# Reshaping a nanobody against a RelE/ParE family toxin

The starting design was a 124-residue nanobody set against a largely helical face of its target, a bacterial RelE/ParE family toxin from a type II toxin-antitoxin system.

Target: MAYKIEWDIRAYRELKEINNKDAVRILNAVNKLYKQPYVSGEPLEGKFKGKYRMRVGDYRVIYWVKEDEKTVYIISVGHRKDIYR

Starting nanobody: QVQLVESGGGLVQAGDSLRLACAASGITVSRSTIGWFRQAPGKEREYIARIIWFLDLTYYADSVKGRYTISRDNAKNTAYLQMNSLKPEDTANYYCAAHRGLYIGDDEDFFDYWGQGTQVTVSS

Folding the sequences together gives this model.
Amino acid sequence: MAYKIEWDIRAYRELKEINNKDAVRILNAVNKLYKQPYVSGEPLEGKFKGKYRMRVGDYRVIYWVKEDEKTVYIISVGHRKDIYR
Amino acid sequence: QVQLVESGGGLVQAGDSLRLACAASGITVSRSTIGWFRQAPGKEREYIARIIWFLDLTYYADSVKGRYTISRDNAKNTAYLQMNSLKPEDTANYYCAAHRGLYIGDDEDFFDYWGQGTQVTVSS
């Protein structure tokens, strides 16, 4: 019961701007989304309703789960202060 | 249609080196995670190495660490496994496998495409 993970091009670019050590930590955490996307993060409210946030140290991963496609879309990755802009 | 074709296997003596190649078509090595696995007779298939296109991250199973080196040549759409200091216990059928995208784990269930394997036999 595994999901696919797709990265929005913006999220890829954001990951590349993060130092290598932290980028690897984020990628290791994202591995949890292949099997457990609903419990690995927390649902967001308001205008971001329907999206999820996963915390990795000072970083946040914003993602969307399309259950019909069994796909997790990584929308953005960034430092907690920057991710909501 | 994705195809992975391993080559470079054979019969060698203990202590020898061998380089395996995994030529890919229908999938781009430069945007994929490539793994090598092996299966000895009567044993379960075991993970041995992987290379992730992001930052060219490489990982190795403890059983081969320090002796094997995974690499890739994006122009040839090919991954390689350099095997040094071979031992009789390295005798196995060696498979390359691929995940289209950015998977950095070693669970074979996330490798969607598999080659047919190439036999490596190490005599004492």

All structures and binding changes here were predicted by computation, and none was observed experimentally. Numbering runs sequentially along each chain, without an antibody scheme.

In the binder's CDR2, Trp53, Phe54, Leu55 and Leu57 covered the target surface between Tyr12 and Leu27. In CDR3, Leu102, Tyr103, Ile104 and Phe110 lay across target Trp7, Leu27, Tyr34 and their neighbours. Binder His99 hydrogen-bonded to target Tyr34, and binder Asp107 formed a salt bridge with target Lys35. Each mutant was built on the best design so far, the template, and compared with it.

## F54M + L102P + F110V

Binder Phe54 had rested on target Leu15, Lys16, Ala23 and Leu27, Leu102 on target Trp7 and Leu27, and Phe110 on target Ala2, Tyr34 and Lys35. This mutant was predicted to bind better and became the template.

The pose shifted. Pro102 kept the leucine's partners and added target Tyr12 and Leu15, Met54 met target Tyr12 and Lys16, and Val110 kept only target Tyr34. Binder Ile104 gained target Val24, while the binder's Trp53 contact and Asp107 salt bridge disappeared. Proline may have stiffened CDR3 in a useful shape, though no swap was isolated.

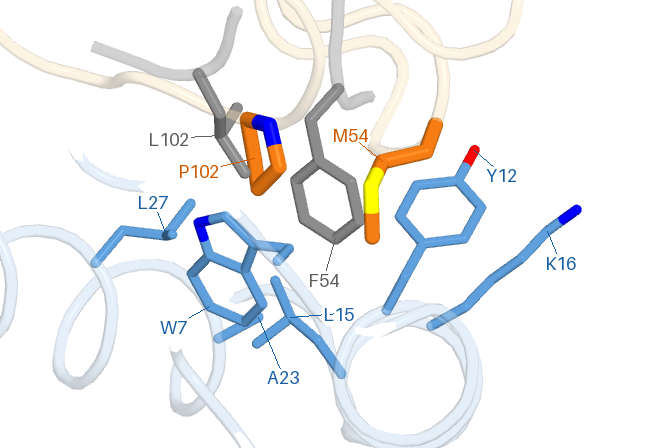
L102P and F54M, with old side chains gray and new ones orange, beside target Trp7, Tyr12, Leu15, Lys16 and Leu27 in blue. Throughout, dashed lines are the polar contacts of just the one model drawn; only those that persist from model to model count as bonds in the text.

## I104V + V110I

Binder Ile104 had touched target Val24, Leu27 and Asn28, and Val110 target Tyr34. With these swaps in place, the binder was predicted to underperform the template.

Val104 no longer reached target Val24, Ile110 found no new partner, and binder Pro102 lost target Leu15. Thinner hydrophobic packing was a plausible cause, but either swap could have been responsible.

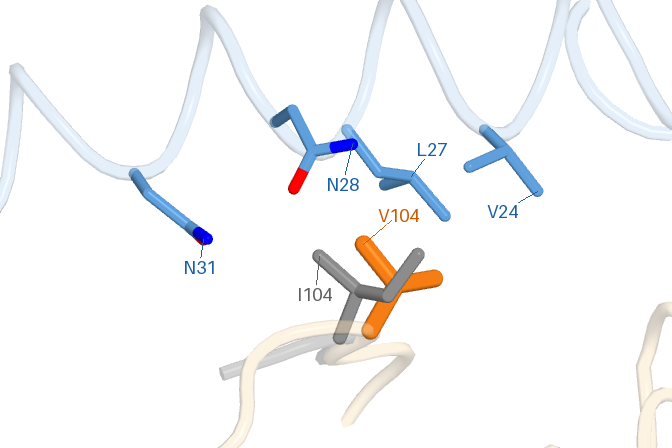
I104V beside target Val24, Leu27, Asn28 and Asn31.

## L57F + D109Y

Binder Leu57 had grazed target Val24, while Asp109 had no lasting partner. With this pair, the modelled hold on the target loosened.

Phe57 settled against target Val24, and Tyr109 touched target Ala2 and hydrogen-bonded to its backbone. These apparent gains did not explain the decline.

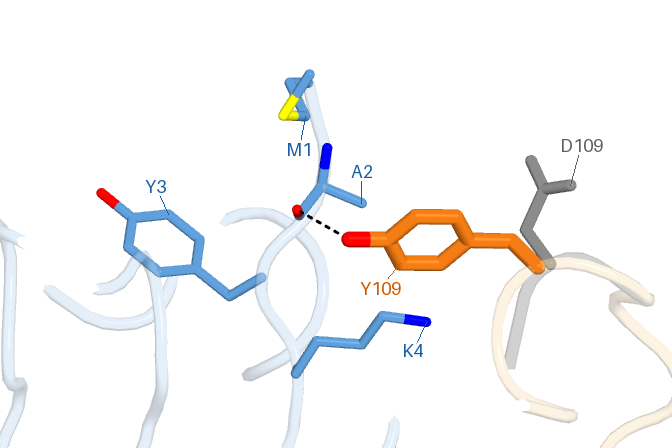
D109Y near target Met1, Ala2, Tyr3 and Lys4.

## P102L + G105E

Binder Pro102 had nestled among target Trp7, Tyr12, Leu15 and Leu27, with Gly105 just brushing target Asn31. The prediction for this mutant was far worse binding.

The nanobody could not be placed reliably, leaving no contacts to read. Proline restricts a backbone and glycine permits unusual turns, so replacing both may have altered the loop's shape.

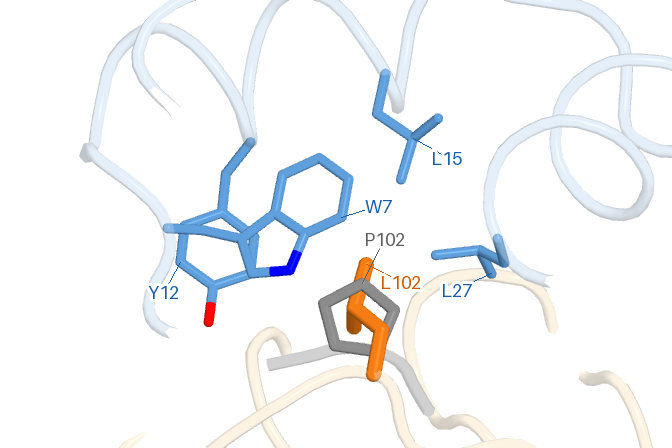
P102L with target Trp7, Tyr12, Leu15 and Leu27.

## P102S + G105S + D109Q

Binder Pro102 had occupied the hydrophobic patch around target Trp7, Gly105 had skimmed target Asn31, and Asp109 had been free. With these swaps, the binder appeared in the model to fall far short of the template.

No dependable pose emerged. Small, polar serine would be a poor cover for that patch, although the other swaps may have contributed.

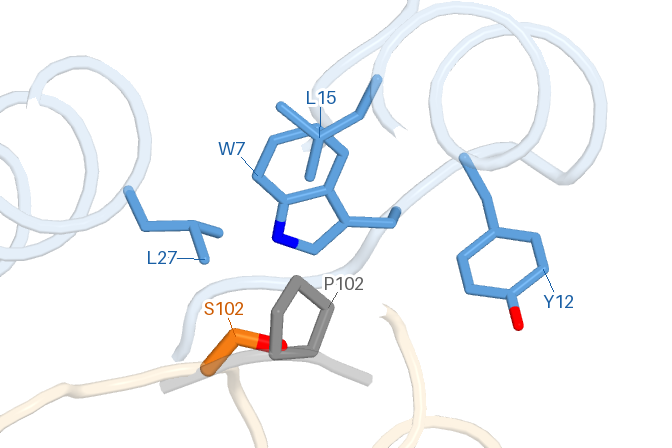
P102S with target Trp7, Tyr12, Leu15 and Leu27.

## R31T + I104G

Binder Arg31, in CDR1, had lightly touched target Ile9 and Tyr12, while Ile104 had covered target Val24, Leu27 and Asn28. Here the predicted hold loosened sharply.

The binding geometry became uncertain. Glycine at 104 would remove a hydrophobic side chain and make the loop floppier, which seemed the likelier problem of the two.

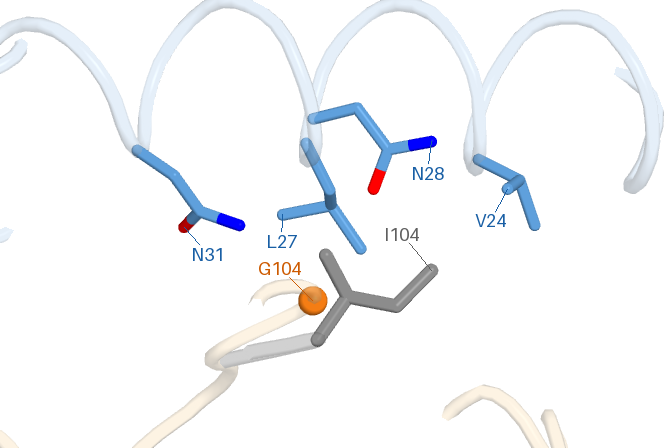
I104G with target Val24, Leu27, Asn28 and Asn31.

## M54E + G105Y

Binder Met54 had leaned on target Tyr12 and Lys16, and Gly105 had sat at the edge of target Asn31. This mutant was computed to bind far worse.

It gave no trustworthy pose. Glutamate might have been costly to bury against an aromatic ring, even with a lysine nearby, or the loop might have needed its glycine.

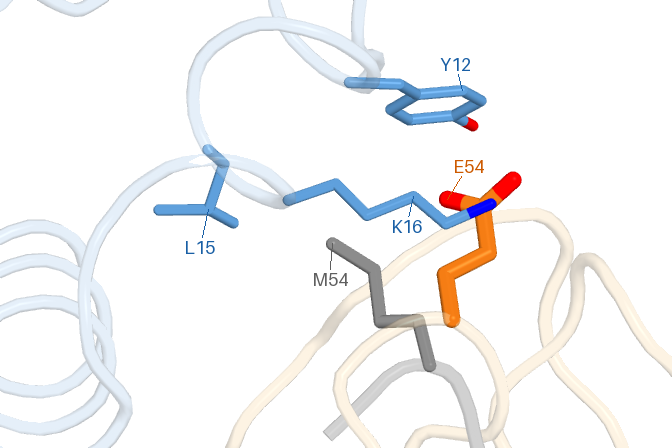
M54E with target Tyr12, Leu15 and Lys16.

## D107W + F111Y

Neither binder Asp107 nor Phe111 had a persistent target contact in the template. With these swaps in place, the binder was predicted to outbind the template, and both were carried forward.

Trp107 lay against target Tyr34 and Lys35, while Tyr111 remained without a partner. An indole suits both an aromatic neighbour and the aliphatic stem of a lysine. That offered a likely explanation, though an indirect effect of Tyr111 could not be excluded.

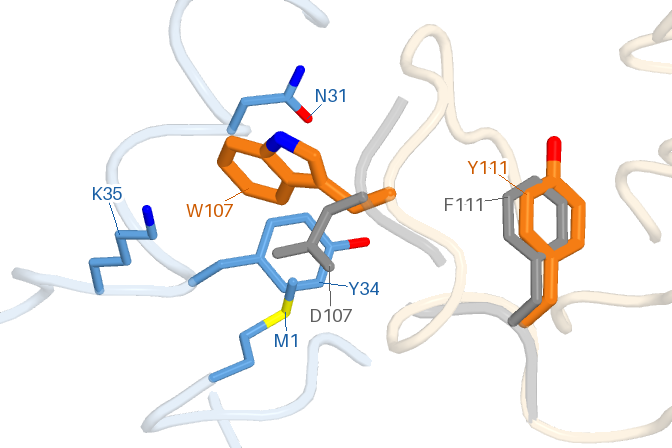
D107W and F111Y with target Met1, Asn31, Tyr34 and Lys35.

## S32Y + I104V

Binder Ser32 had grazed target Tyr12, and Ile104 had still spanned target Val24, Leu27 and Asn28. With this pair, the computed hold tightened, and the mutant became the template.

Tyr32 likewise only grazed target Tyr12, and Val104 gave up target Val24. The gains came elsewhere: binder Arg100 formed a salt bridge with target Glu6, binder Asp109 hydrogen-bonded to the backbone of target Met1, and binder Arg31 no longer sat near the like charge of target Arg13. The loops may have settled differently. Since I104V had also appeared in a poorer mutant, its value probably depended on its company.

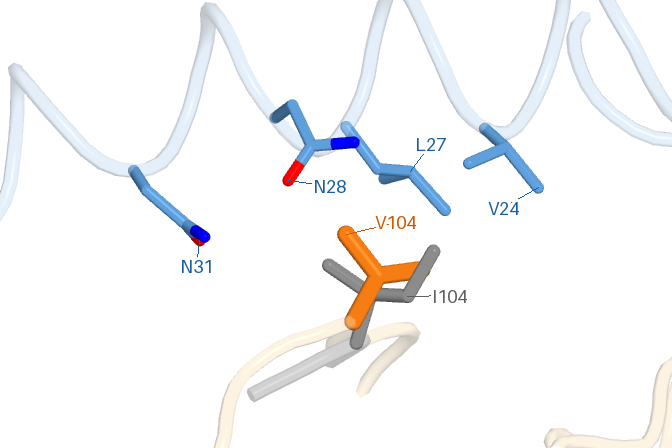
I104V near target Val24, Leu27, Asn28 and Asn31.

## I52F + R100N

Binder Ile52 had rested against target Tyr12, and Arg100 had paired with target Glu6. Predicted binding for this mutant was far worse.

Phe52 still met target Tyr12, but Asn100 hardly reached target Glu6. Binder Leu55 lost target Tyr12, and binder Leu57 lost target Asn20 and Val24. A new salt bridge from binder Asp112 to target Lys4 apparently could not offset the missing charge pair and the disturbed CDR2 packing.

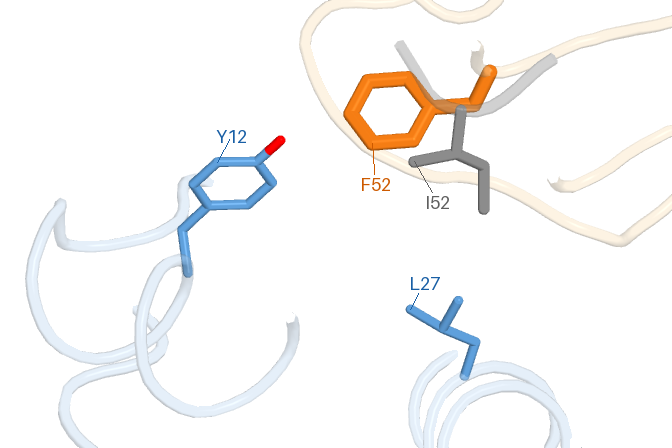
I52F beside target Tyr12 and Leu27.

## P102Y + V110A

Binder Pro102 had sat among target Trp7, Tyr12, Leu15 and Leu27, and Val110 against target Met1 and Tyr34. With these swaps, the binder was predicted to trail the template by a wide margin.

Its position on the target was unresolved. Tyrosine may have been too bulky for the proline's niche, while alanine would have offered less surface at 110.

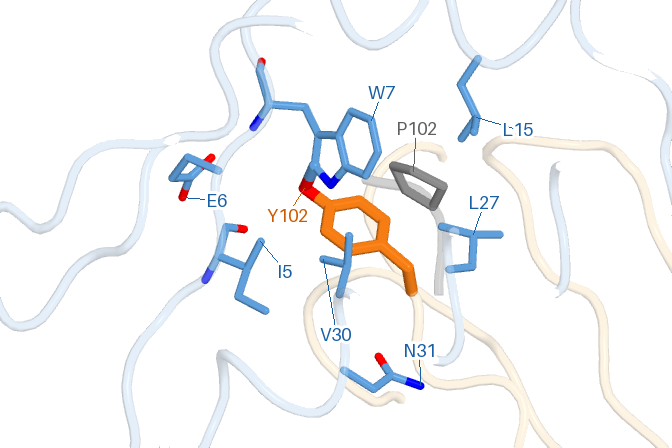
P102Y with target Trp7, Leu15, Leu27, Val30 and Asn31.

## Y103F + G105Y

Binder Tyr103 had lain across target Asn31 and Tyr34, with Gly105 just reaching target Asn31. With both swapped, the modelled grip weakened greatly.

Phe103 kept only target Asn31. Tyr105 touched target Asn28 and Asn31 and hydrogen-bonded to the former's backbone, and the backbone of binder Pro102 gained a hydrogen bond to target Asn31. However, binder Leu55, Pro102 and Asp109 lost their respective links to target Tyr12, Leu15 and the Met1 backbone. The local gains seemed to come at the expense of the wider fit.

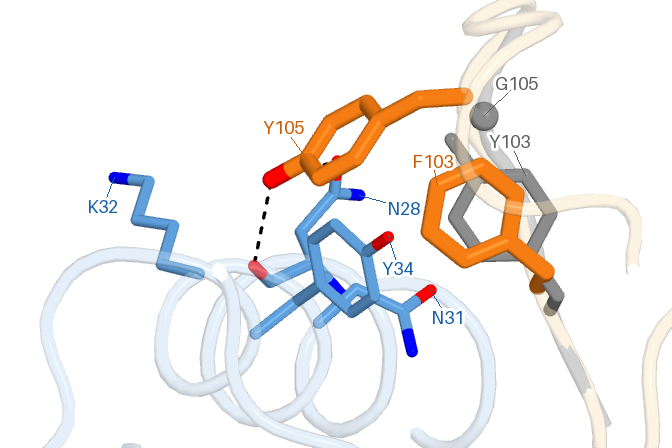
Y103F and G105Y beside target Asn28, Asn31, Lys32 and Tyr34.

## I52L + Y103I + V110P

Binder Ile52 had touched target Tyr12, Tyr103 target Asn31 and Tyr34, and Val110 target Met1 and Tyr34. This mutant came out far worse in predicted binding.

No convincing arrangement was found. Losing the ring at 103 and constraining the backbone at 110 could both have disrupted packing around target Tyr34, but the three swaps could not be separated.

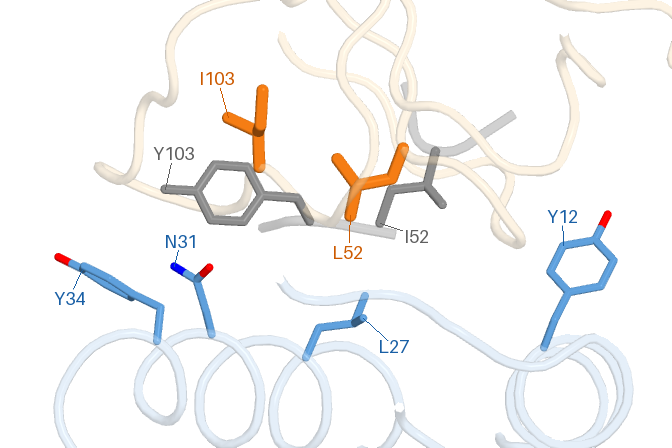
Y103I and I52L with target Tyr12, Leu27, Asn31 and Tyr34.

## P102L + V104I

Both swaps restored starting residues. Binder Pro102 had contacted target Trp7, Tyr12, Leu15 and Leu27, and Val104 target Leu27 and Asn28. With the reversions in place, the binder was computed to fall far below the template.

Ile104 regained target Val24, but Leu102 missed target Leu15. Binder Leu55 also lost target Tyr12, and binder Asp109 its hydrogen bond to target Met1. Compact proline probably seated the loop in a way that hydrophobic bulk alone could not.

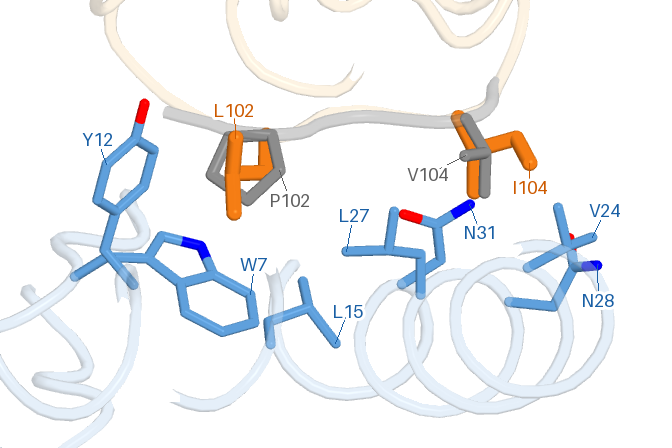
P102L and V104I beside target Trp7, Tyr12, Leu15, Val24 and Leu27.

## R31N + G101T + V104I

Binder Arg31 had hydrogen-bonded to the backbone of target Trp7 and touched target Ile9. Binder Gly101 had skimmed target Tyr12, and Val104 had met target Leu27 and Asn28. With these swaps, the predicted hold slackened severely.

Asn31 of the binder merely brushed target Tyr12, while Thr101 met target Trp7 and Ile104 added target Val24. Losing the arginine's reach or the glycine's flexibility may have outweighed the added packing.

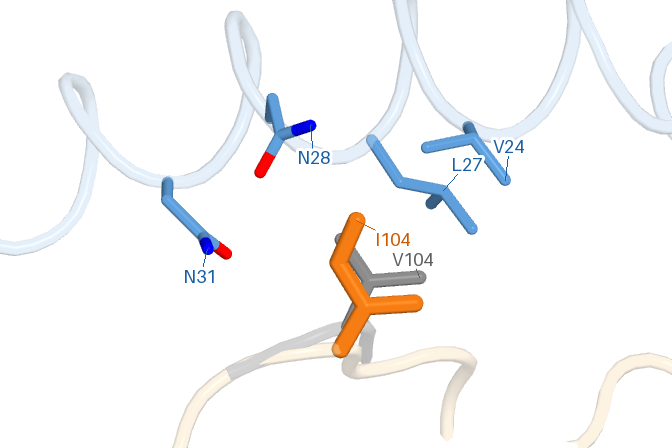
V104I beside target Val24, Leu27, Asn28 and Asn31.

## L57G + D109L

Binder Leu57 had covered target Asn20 and Val24, and Asp109 had touched target Met1 and hydrogen-bonded to its backbone. This mutant was predicted to bind far worse.

Neither Gly57 nor Leu109 kept a stable contact. Glycine has no side chain to pack and leucine's cannot accept a hydrogen bond, so both swaps plausibly contributed.

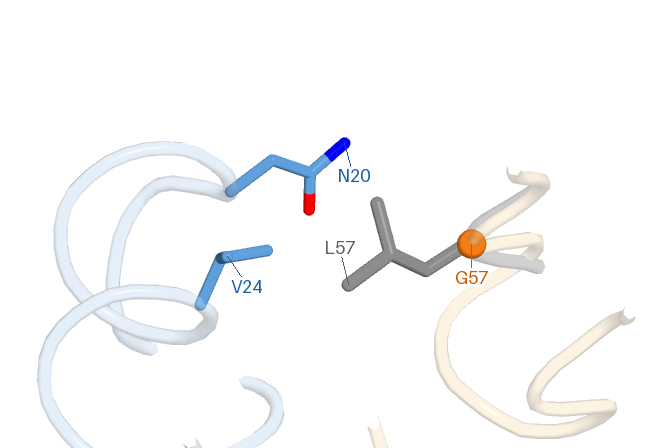
L57G near target Asn20 and Val24.

## The resulting design

The best design overall carried S32Y + F54M + L102P + I104V + D107W + F110V + F111Y. It was predicted to bind far better than the start, with a confidently modelled interface.

Final nanobody: QVQLVESGGGLVQAGDSLRLACAASGITVSRYTIGWFRQAPGKEREYIARIIWMLDLTYYADSVKGRYTISRDNAKNTAYLQMNSLKPEDTANYYCAAHRGPYVGDWEDVYDYWGQGTQVTVSS

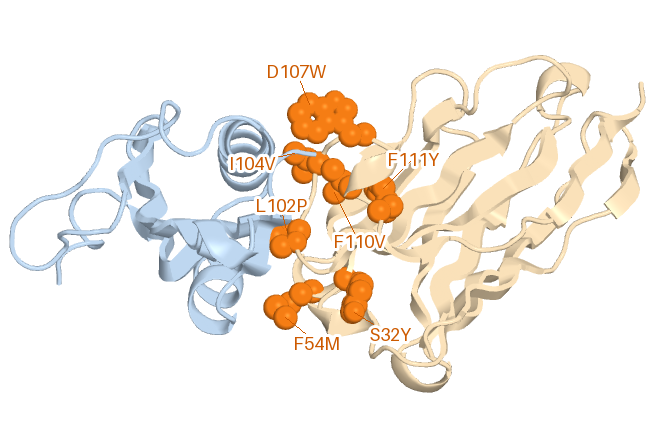
The whole final complex, with the target pale blue, the binder pale orange and side chains that differ from the start as orange spheres.

## What this target wanted from a binder

The predictions favoured a compact proline at binder position 102, set among target Trp7, Tyr12, Leu15 and Leu27. Beside it, they favoured medium-sized hydrophobic side chains: binder Ile52, Met54 and Leu55 around target Tyr12, Leu57 on target Val24, and Val104 on target Leu27. Target Tyr34 was best served by the binder's aromatic Tyr103 and Trp107, its small Val110 and a hydrogen bond from its His99.

Around that core, the favoured polar links ran from binder Arg31 to the target Trp7 backbone, binder Arg100 to target Glu6, and binder Asp109 to the target Met1 backbone.

The predictions disfavoured mutants that replaced binder Pro102, Tyr103 or Gly105, cut position 57 or 104 to glycine, put glutamate at 54, or removed those polar links. Because swaps always came in groups, these preferences remained inferences. Extra local contacts repeatedly failed to improve predicted binding, particularly when established ones were lost elsewhere.